Researcher: The target is the large subunit of exodeoxyribonuclease VII from Campylobacterales, possibly just one domain. The site combines a strand edge, hydrophobic patches and a helix bearing positive charges. The binder is a 94-residue minibinder.

Target sequence: MHVLSVSEINAQIKALLEATFLQVRVQGEVSNLTIHKVSGHTYFSLKDSQSVIRCVLFKGNANRLKFALKEGQEVVVFGGISVYVPRGDYQINCFEIEPKEIGSLTLALEQLKEKLRLKGYFDEANKLPKPHFPKRVAVITSQNSAAWADMQKIASKRWPMCELVCINTLMQGEGCVQSVVDSIAYADSFHDTKNAFDAIVVARGGGSMEDLYSFNDEKIADAL

Starting binder: RKRVSFPRPLKKKGAKPGVFTIRRPGAKDDPEDNLLFLMFEADLILAAAGVDDDDDEEEFDELAEQLFEAFLEAEAESEDGDVVWTVVVVVVDD

This is the structural model for those sequences.
């Protein structure tokens, strides 16, 4: 075959590119973000300092996003190259999108899992590899405490997919035991709802060691 | 619900004393998910105790691994079900 039509060469390019780039991970900054009103599909460009590539996120996958995609956001896109033959356009057909910090954390968690596996902490013979990250955690503490501020700082850096929700609670003084018990019950009230917590953290810092040991009241332990 | 007490207090110079209790779903779902929760909990407890990763990320990671291993050791004594960890952090004088 010595002479190809335009449609024939675009079809050959489609076949090559789609087979070669069936699944890719691409990091960049979201730009030109548009949601097409009729179809519900999301269109955007993914850029770095030197390059840009167009992306499409079809309505079904857009509805499955666990965060709001925003202009200027750094993300990692998982998808495959798709070629639109009539115009010779190519783009990433996105299957999943994660904030960049989650993507980096996913790699770090895989490395940590391998390290733990080598130390023998897993039953390596039979376990499924795709753990569910904690998404929503209740933190029972004083909202004005340094502990709360420090937890938010670390979680935002190392666990960006996790939402910490402070349940403002009296952590010392008269009535603190009942306040903590009430807060645990409140957190538990979200069980079996879309706002259920994956974990409850009760955090009290400061004060003397004698004050801290008295915080281990049996009523708090029973509520947990 | 099962309660697991941290058998050894974490001692760290400059850390704020504190008692931290975490309740989460038990390890029945997936052992890998359980290990990720343990590391998440270790990071949070260090943060709440005032240990910062801004100055020395490697030291933070070493302390978190120590807490993680202590959690894992303590979990070996627990039964299935929701797991409750209680951690006592103490200040160590110079």
């Amino acid at each position: 075959m010595h002479v190809l039509s335009v449609s024939e060469i675009n079809a050959q390019i489609k076949a090559l590119l789609e087979a070669t780039f069936l699944q890719v991970r691409v990091q960049g900054e979201v730009s030109n973000l548009t949601i097409h009103k009729v179809s519900g599909h999301t269109y955007f460009s993914l850029k770095d300092s030197q390059s840009v590539i167009r992306c499409v996120l079809f309505k079904g996958n857009a509805n499955r996003l666990k965060f709001a995609l925003k202009e200027g956001q750094e993300v990692v896109v998982f998808g495959g190259i798709s070629v639109y033959v009539p115009r010779g356009d190519y783009q990433i057909n996105c299957f999943e999108i994660e904030p960049k910090e989650i993507g980096s954390l996913t790699l770090a968690l895989e490395q940590l899992k391998e390290k733990l596996r080598l130390k023998g902490y897993f039953d390596e013979a039979n376990k499924l590899p795709k753990p569910h990250f904690p998404k929503r955690v209740a933190v029972i503490t004083s909202q004005n405490s340094a502990a709360w501020a420090d937890m938010q700082k670390i979680a935002s850096k190392r666990w960006p997919m996790c939402e910490l929700v402070c349940i403002n609670t009296l952590m010392q003084g008269e009535g603190c035991v009942q306040s903590v018990v009430d807060s645990i019950a409140y957190a538990d009230s979200f069980h079996d709802t879309k706002n259920a917590f994956d974990a409850i953290v009760v955090a009290r810092g400061g004060g003397s060691m004698e004050d801290l040991y008295s915080f281990n009241d049996e009523k708090i332990a029973d509520a947990l | 619900r099962k309660r697991v007490s941290f058998p050894r207090p974490l001692k760290k110079k400059g850390a704020k004393p504190g008692v931290f209790t975490i309740r989460r779903p038990g390890a029945k779902d997936d052992p890998e998910d359980n290990l990720l929760f343990l590391m998440f909990e270790a990071d949070l407890i260090l943060a709440a105790a005032g240990v910062d990763d801004d100055d020395d990320e490697e030291e933070f990671d070493e302390l978190a691994e120590q807490l993680f291993e202590a959690f894992l050791e303590a979990e070996a004594e627990s039964e299935d079900g929701d797991v409750v960890w209680t951690v006592v952090v103490v200040v160590v004088d110079d």

How do they meet?

Modeller: All structures and binding effects here are computed, not measured. Residues we number above 100 are the target's, and the rest are the binder's. The binder's second strand pairs with target Ile200 to Arg204, its first helix lies against Pro134, Met151 and Trp159, and an acidic loop faces Lys153, Lys157 and Arg158.

Researcher: What does L35Y+F37V do?

Modeller: Predicted affinity falls. In the first helix, Leu35 packs against target Leu116 and Phe122, and Phe37 against Pro134. Neither replacement keeps a steady contact, and the binder shifts. Either change could be responsible.

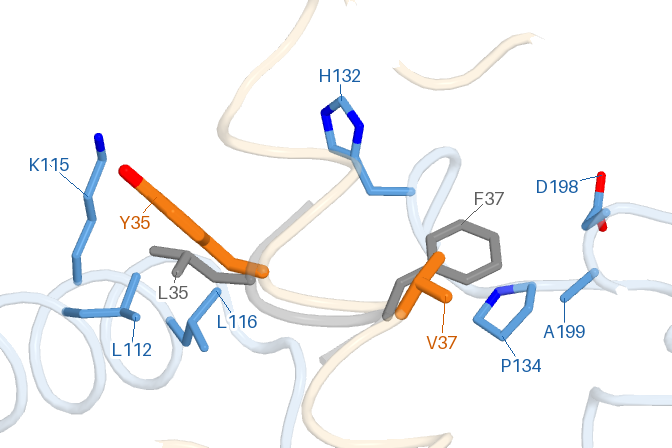
L35Y+F37V near target Leu116 and Pro134, with old side chains gray, new ones orange and target residues blue. Throughout, dashed lines are the polar contacts of just the one model drawn; the discussion ignores those that don't recur across predictions.

Researcher: And L36T, in the same helix?

Modeller: Predicted affinity holds level. Leu36 touches target Leu109, Pro131 and Phe133, while the smaller threonine keeps Phe133 and picks up Trp159. We keep the starting design as the parent sequence.

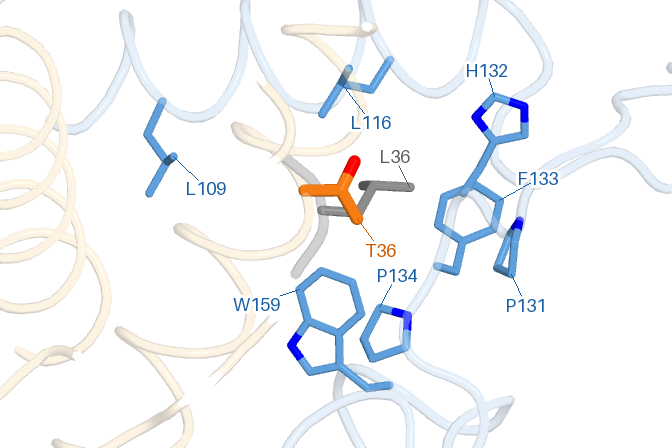
L36T beside target Phe133 and Trp159.

Researcher: What about L36I+D43L?

Modeller: That is a predicted loss. Ile36 preserves leucine's contacts. Further along the helix, Leu43 rests on target Trp159 but gives up aspartate's hydrogen bond to it and the salt bridge to Arg158. Those polar links are the likelier cause.

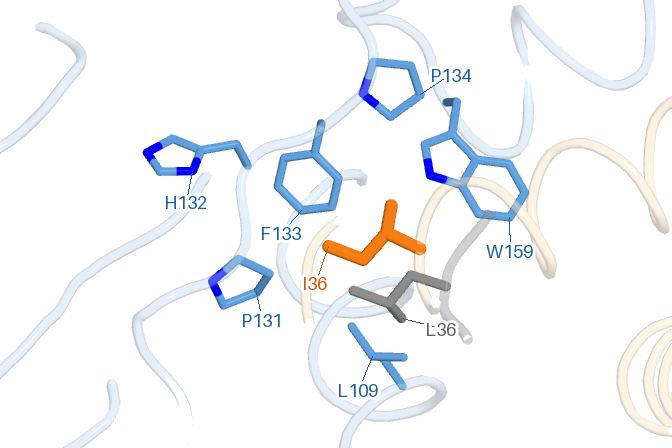
L36I beside target Leu109, Pro131 and Phe133.

Researcher: How does F20V fare, in the pairing strand?

Modeller: It ties by the score. Both side chains touch target Ala203, so the ring appears dispensable.

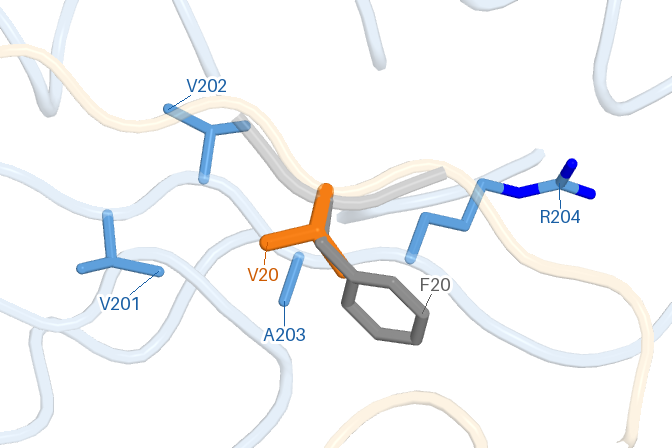
F20V beside target Ala203.

Researcher: And K16R, in the loop before that strand?

Modeller: Predicted affinity rises. Lysine only grazes target Ala146 and Asp150, whereas arginine packs on the former and forms a salt bridge with the latter. Its broad guanidinium group probably reaches the carboxylate more easily. This mutant becomes the parent sequence.

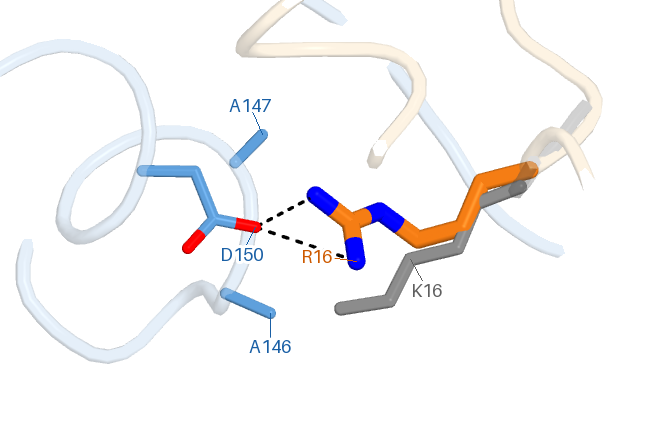
K16R near target Ala146 and Asp150.

Researcher: What happens with R16K+V19E?

Modeller: It is inferior by the score. Reverting to lysine gives up the Asp150 bridge. Glu19 keeps valine's backbone bond to target Arg204 and adds a salt bridge there, but leaves Leu212. The reversion alone could explain the result.

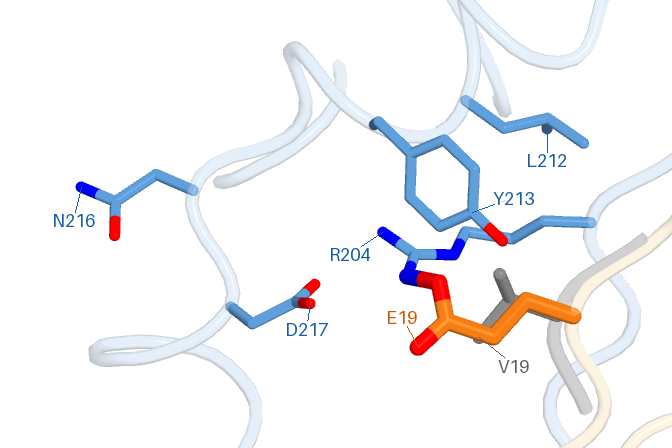
V19E near target Arg204 and Leu212.

Researcher: How about F37W+D52S+V90E?

Modeller: A predicted gain, so the parent sequence takes all three. The larger Trp37 keeps target Pro134 and extends to Asp198 and Ala199. Ser52 drops aspartate's bridge to Lys153. In the third strand, where valine has no steady partner, Glu90 touches Met209 and hydrogen-bonds to Tyr213. Their individual contributions are unresolved.

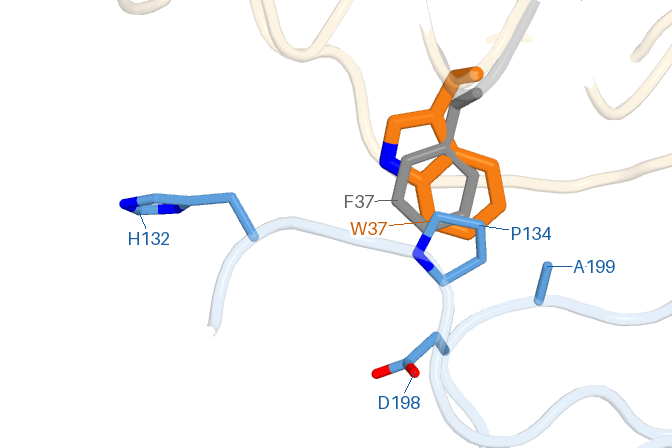
F37W beside target Pro134, Asp198 and Ala199.

Researcher: What does a charge do in L36E?

Modeller: Predicted affinity is essentially unchanged. Leucine now sits against target Leu116, Phe133 and Trp159, while glutamate merely brushes the last two and the binder shifts. The contacts do not explain this tolerance.

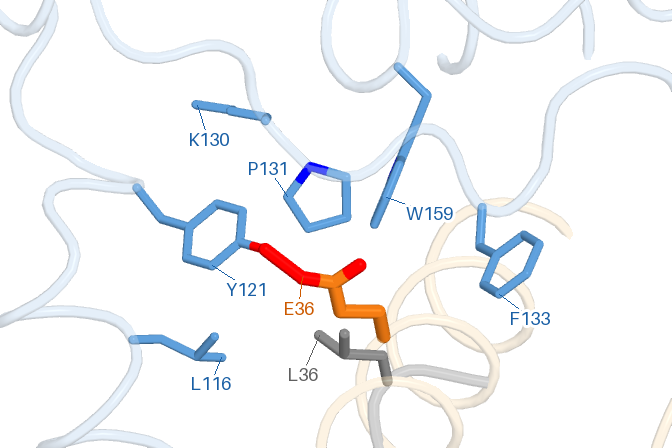
L36E near target Phe133 and Trp159.

Researcher: And P17V+I22K+R23K?

Modeller: Predicted affinity falls sharply. Val17 loses proline's backbone bond to target Gly206. Lys22 abandons isoleucine's packing on Val201 and takes over the backbone bond to Ile200 from position 23, where lysine also lacks arginine's bridge to Asp188. The Arg204 bond moves from Val19 to Gly18, suggesting that the strand slips by one residue.

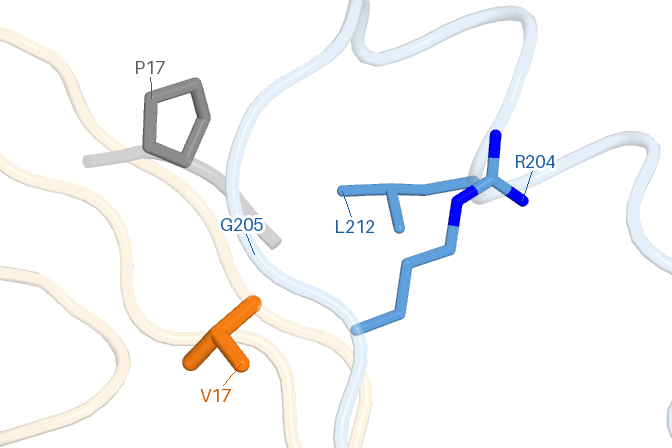
P17V near target Arg204, Gly205 and Leu212, with the old binder laid onto the new pose.

Researcher: What comes of R16S+L36V?

Modeller: Neither a predicted gain nor a loss. Ser16 gives up target Ala146 and Asp150. Val36 keeps Phe133 and Trp159, exchanging Leu116 for Leu109 and Pro131. That repacking may compensate, or Arg16 may matter less in this background.

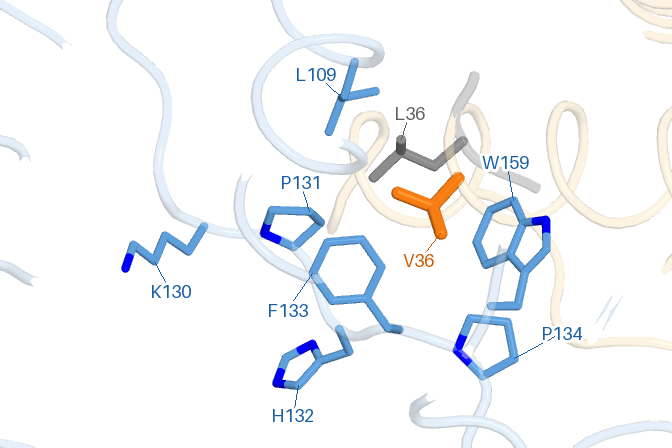
L36V among target Leu109, Pro131, Phe133 and Trp159.

Researcher: What about L35A?

Modeller: The score rates it about equal. Leucine packs on target Leu112 in this parent sequence, and alanine hardly reaches Leu109. Leucine's contact seems to contribute little.

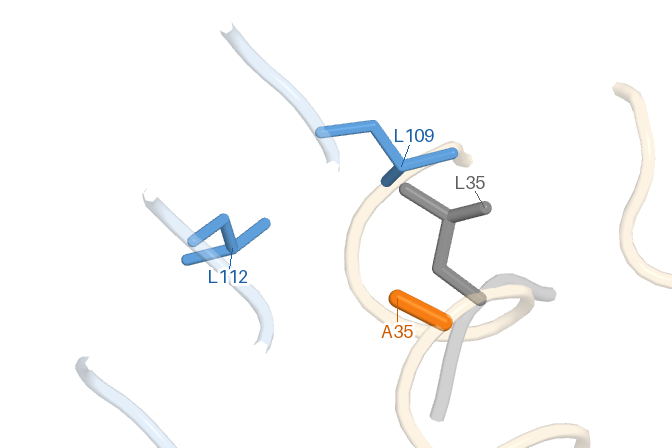
L35A near target Leu109 and Leu112.

Researcher: And R23Q?

Modeller: This brings a predicted loss. Glutamine retains the backbone bond to target Ile200 and the packing on Leu224, but being neutral, it cannot keep the salt bridge to Asp188. That points to the charge pair, though some helix contacts also disappear.

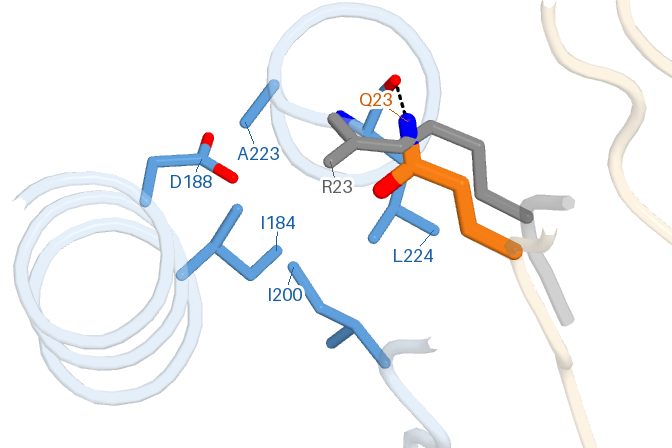
R23Q near target Asp188, Ile200 and Leu224.

Researcher: How does L35F+D53E compare?

Modeller: It is superior by the score and becomes the parent sequence. Phe35 spans target Leu109 and Leu112, where leucine reaches only Leu112. In the acidic loop, Glu53 keeps aspartate's bridges to Lys157 and Arg158 but sheds its packing on Ile154 and Lys157. Wider hydrophobic coverage may help, but neither change is tested alone.

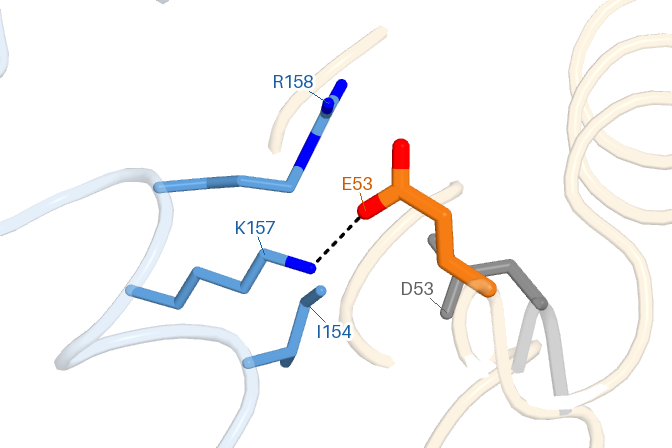
D53E near target Ile154, Lys157 and Arg158.

Researcher: What does P25R do at the end of the pairing strand?

Modeller: Predicted affinity stays about the same. Proline scarcely touches target Asp198. Arginine packs against it and adds a backbone hydrogen bond, which proline cannot donate. Binder Asp43 meanwhile loses packing on Ile154 and Arg158, perhaps offsetting this.

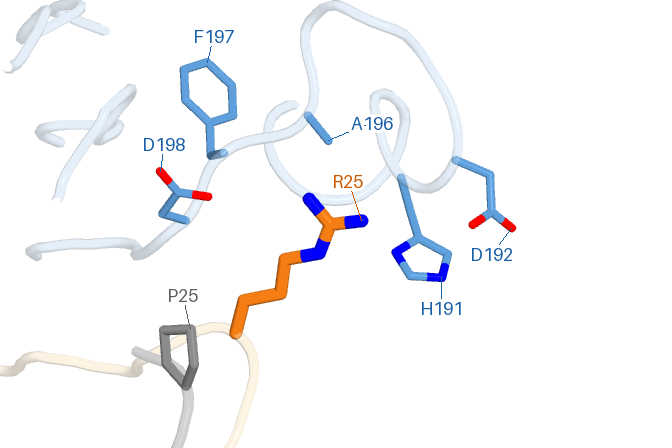
P25R beside target Asp198.

Researcher: And V19T+P25R+D54E?

Modeller: The score puts it level with the parent sequence. Thr19, shaped like valine, keeps the backbone bond to target Arg204 and the packing on Leu212. Arg25 again engages Asp198. Glu54 retains aspartate's bridge to Lys153 but loses the one to Lys157.

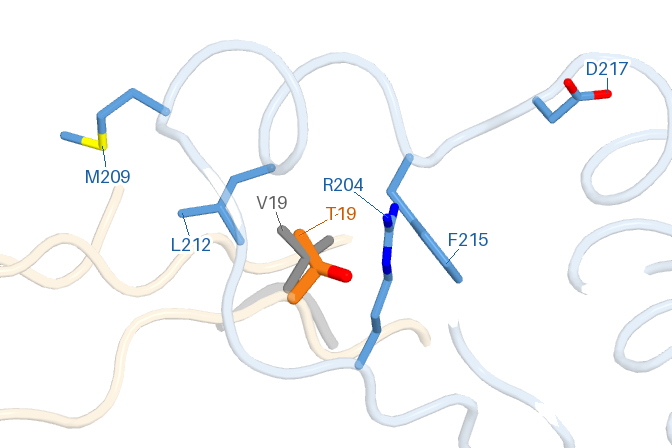
V19T near target Arg204 and Leu212.

Researcher: What about R23I+E32D?

Modeller: Predicted affinity falls. Ile23 keeps the backbone bond to target Ile200 and packs on Ile200 and Leu224, but loses the Asp188 bridge and a hydrogen bond to Leu224's backbone. Asp32 gains a bridge to Lys113, where glutamate has no steady contact. Given R23Q, losing arginine is the likelier cause.

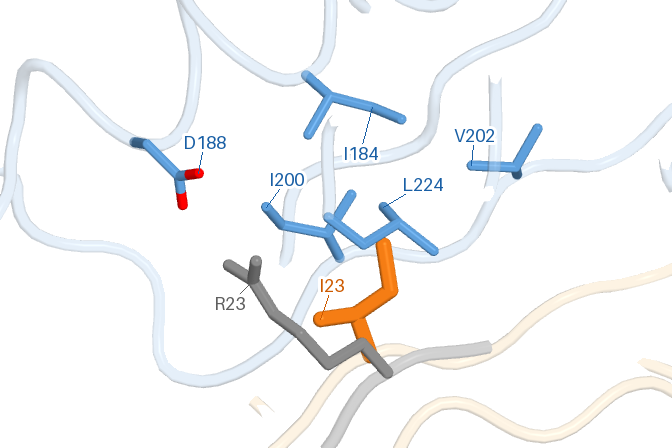
R23I near target Asp188, Ile200 and Leu224.

Researcher: Which design is best overall?

Modeller: The one carrying K16R+L35F+F37W+D52S+D53E+V90E. It shows a large predicted gain over the start and a confidently modelled interface, although Glu90's contacts do not persist there.

Final binder: RKRVSFPRPLKKKGARPGVFTIRRPGAKDDPEDNFLWLMFEADLILAAAGVSEDDDEEEFDELAEQLFEAFLEAEAESEDGDVVWTVVVEVVDD

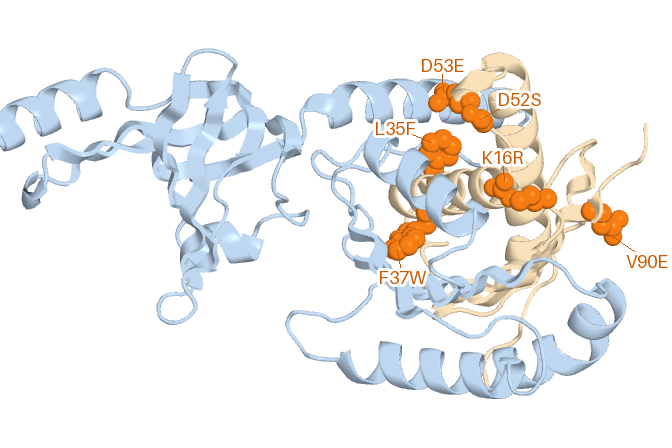
The final complex, with the target pale blue, the binder pale orange and side chains differing from the start as orange spheres.

Researcher: So what does this target want from a binder?

Modeller: The predictions favor a strand held in register along target Ile200 to Arg204, with Ile22 against Val201 and Arg23 bridging Asp188. Every mutant replacing Arg23 is inferior by the score. Arginine also beats lysine at position 16, facing Asp150, though serine passes alongside L36V.

On the helix, they favor aromatics at 35, over Leu109 and Leu112, and at 37, over Pro134 and Ala199, although both arrive with other changes and the mutant with Tyr35 shows a predicted loss. Phe40 fills the patch around Val137 and Trp159, but is never varied. Acidic side chains at 43, 53 and 54 complement the target's Lys153, Lys157 and Arg158.

Positions 20, 25 and 36 tolerate the single changes tried, so extra contacts alone are a poor guide. The predictions argue against removing the charge at 23, putting lysine on the hydrophobic contact at 22 and trading Asp43 for a hydrophobe, the last two on the evidence of combined changes only.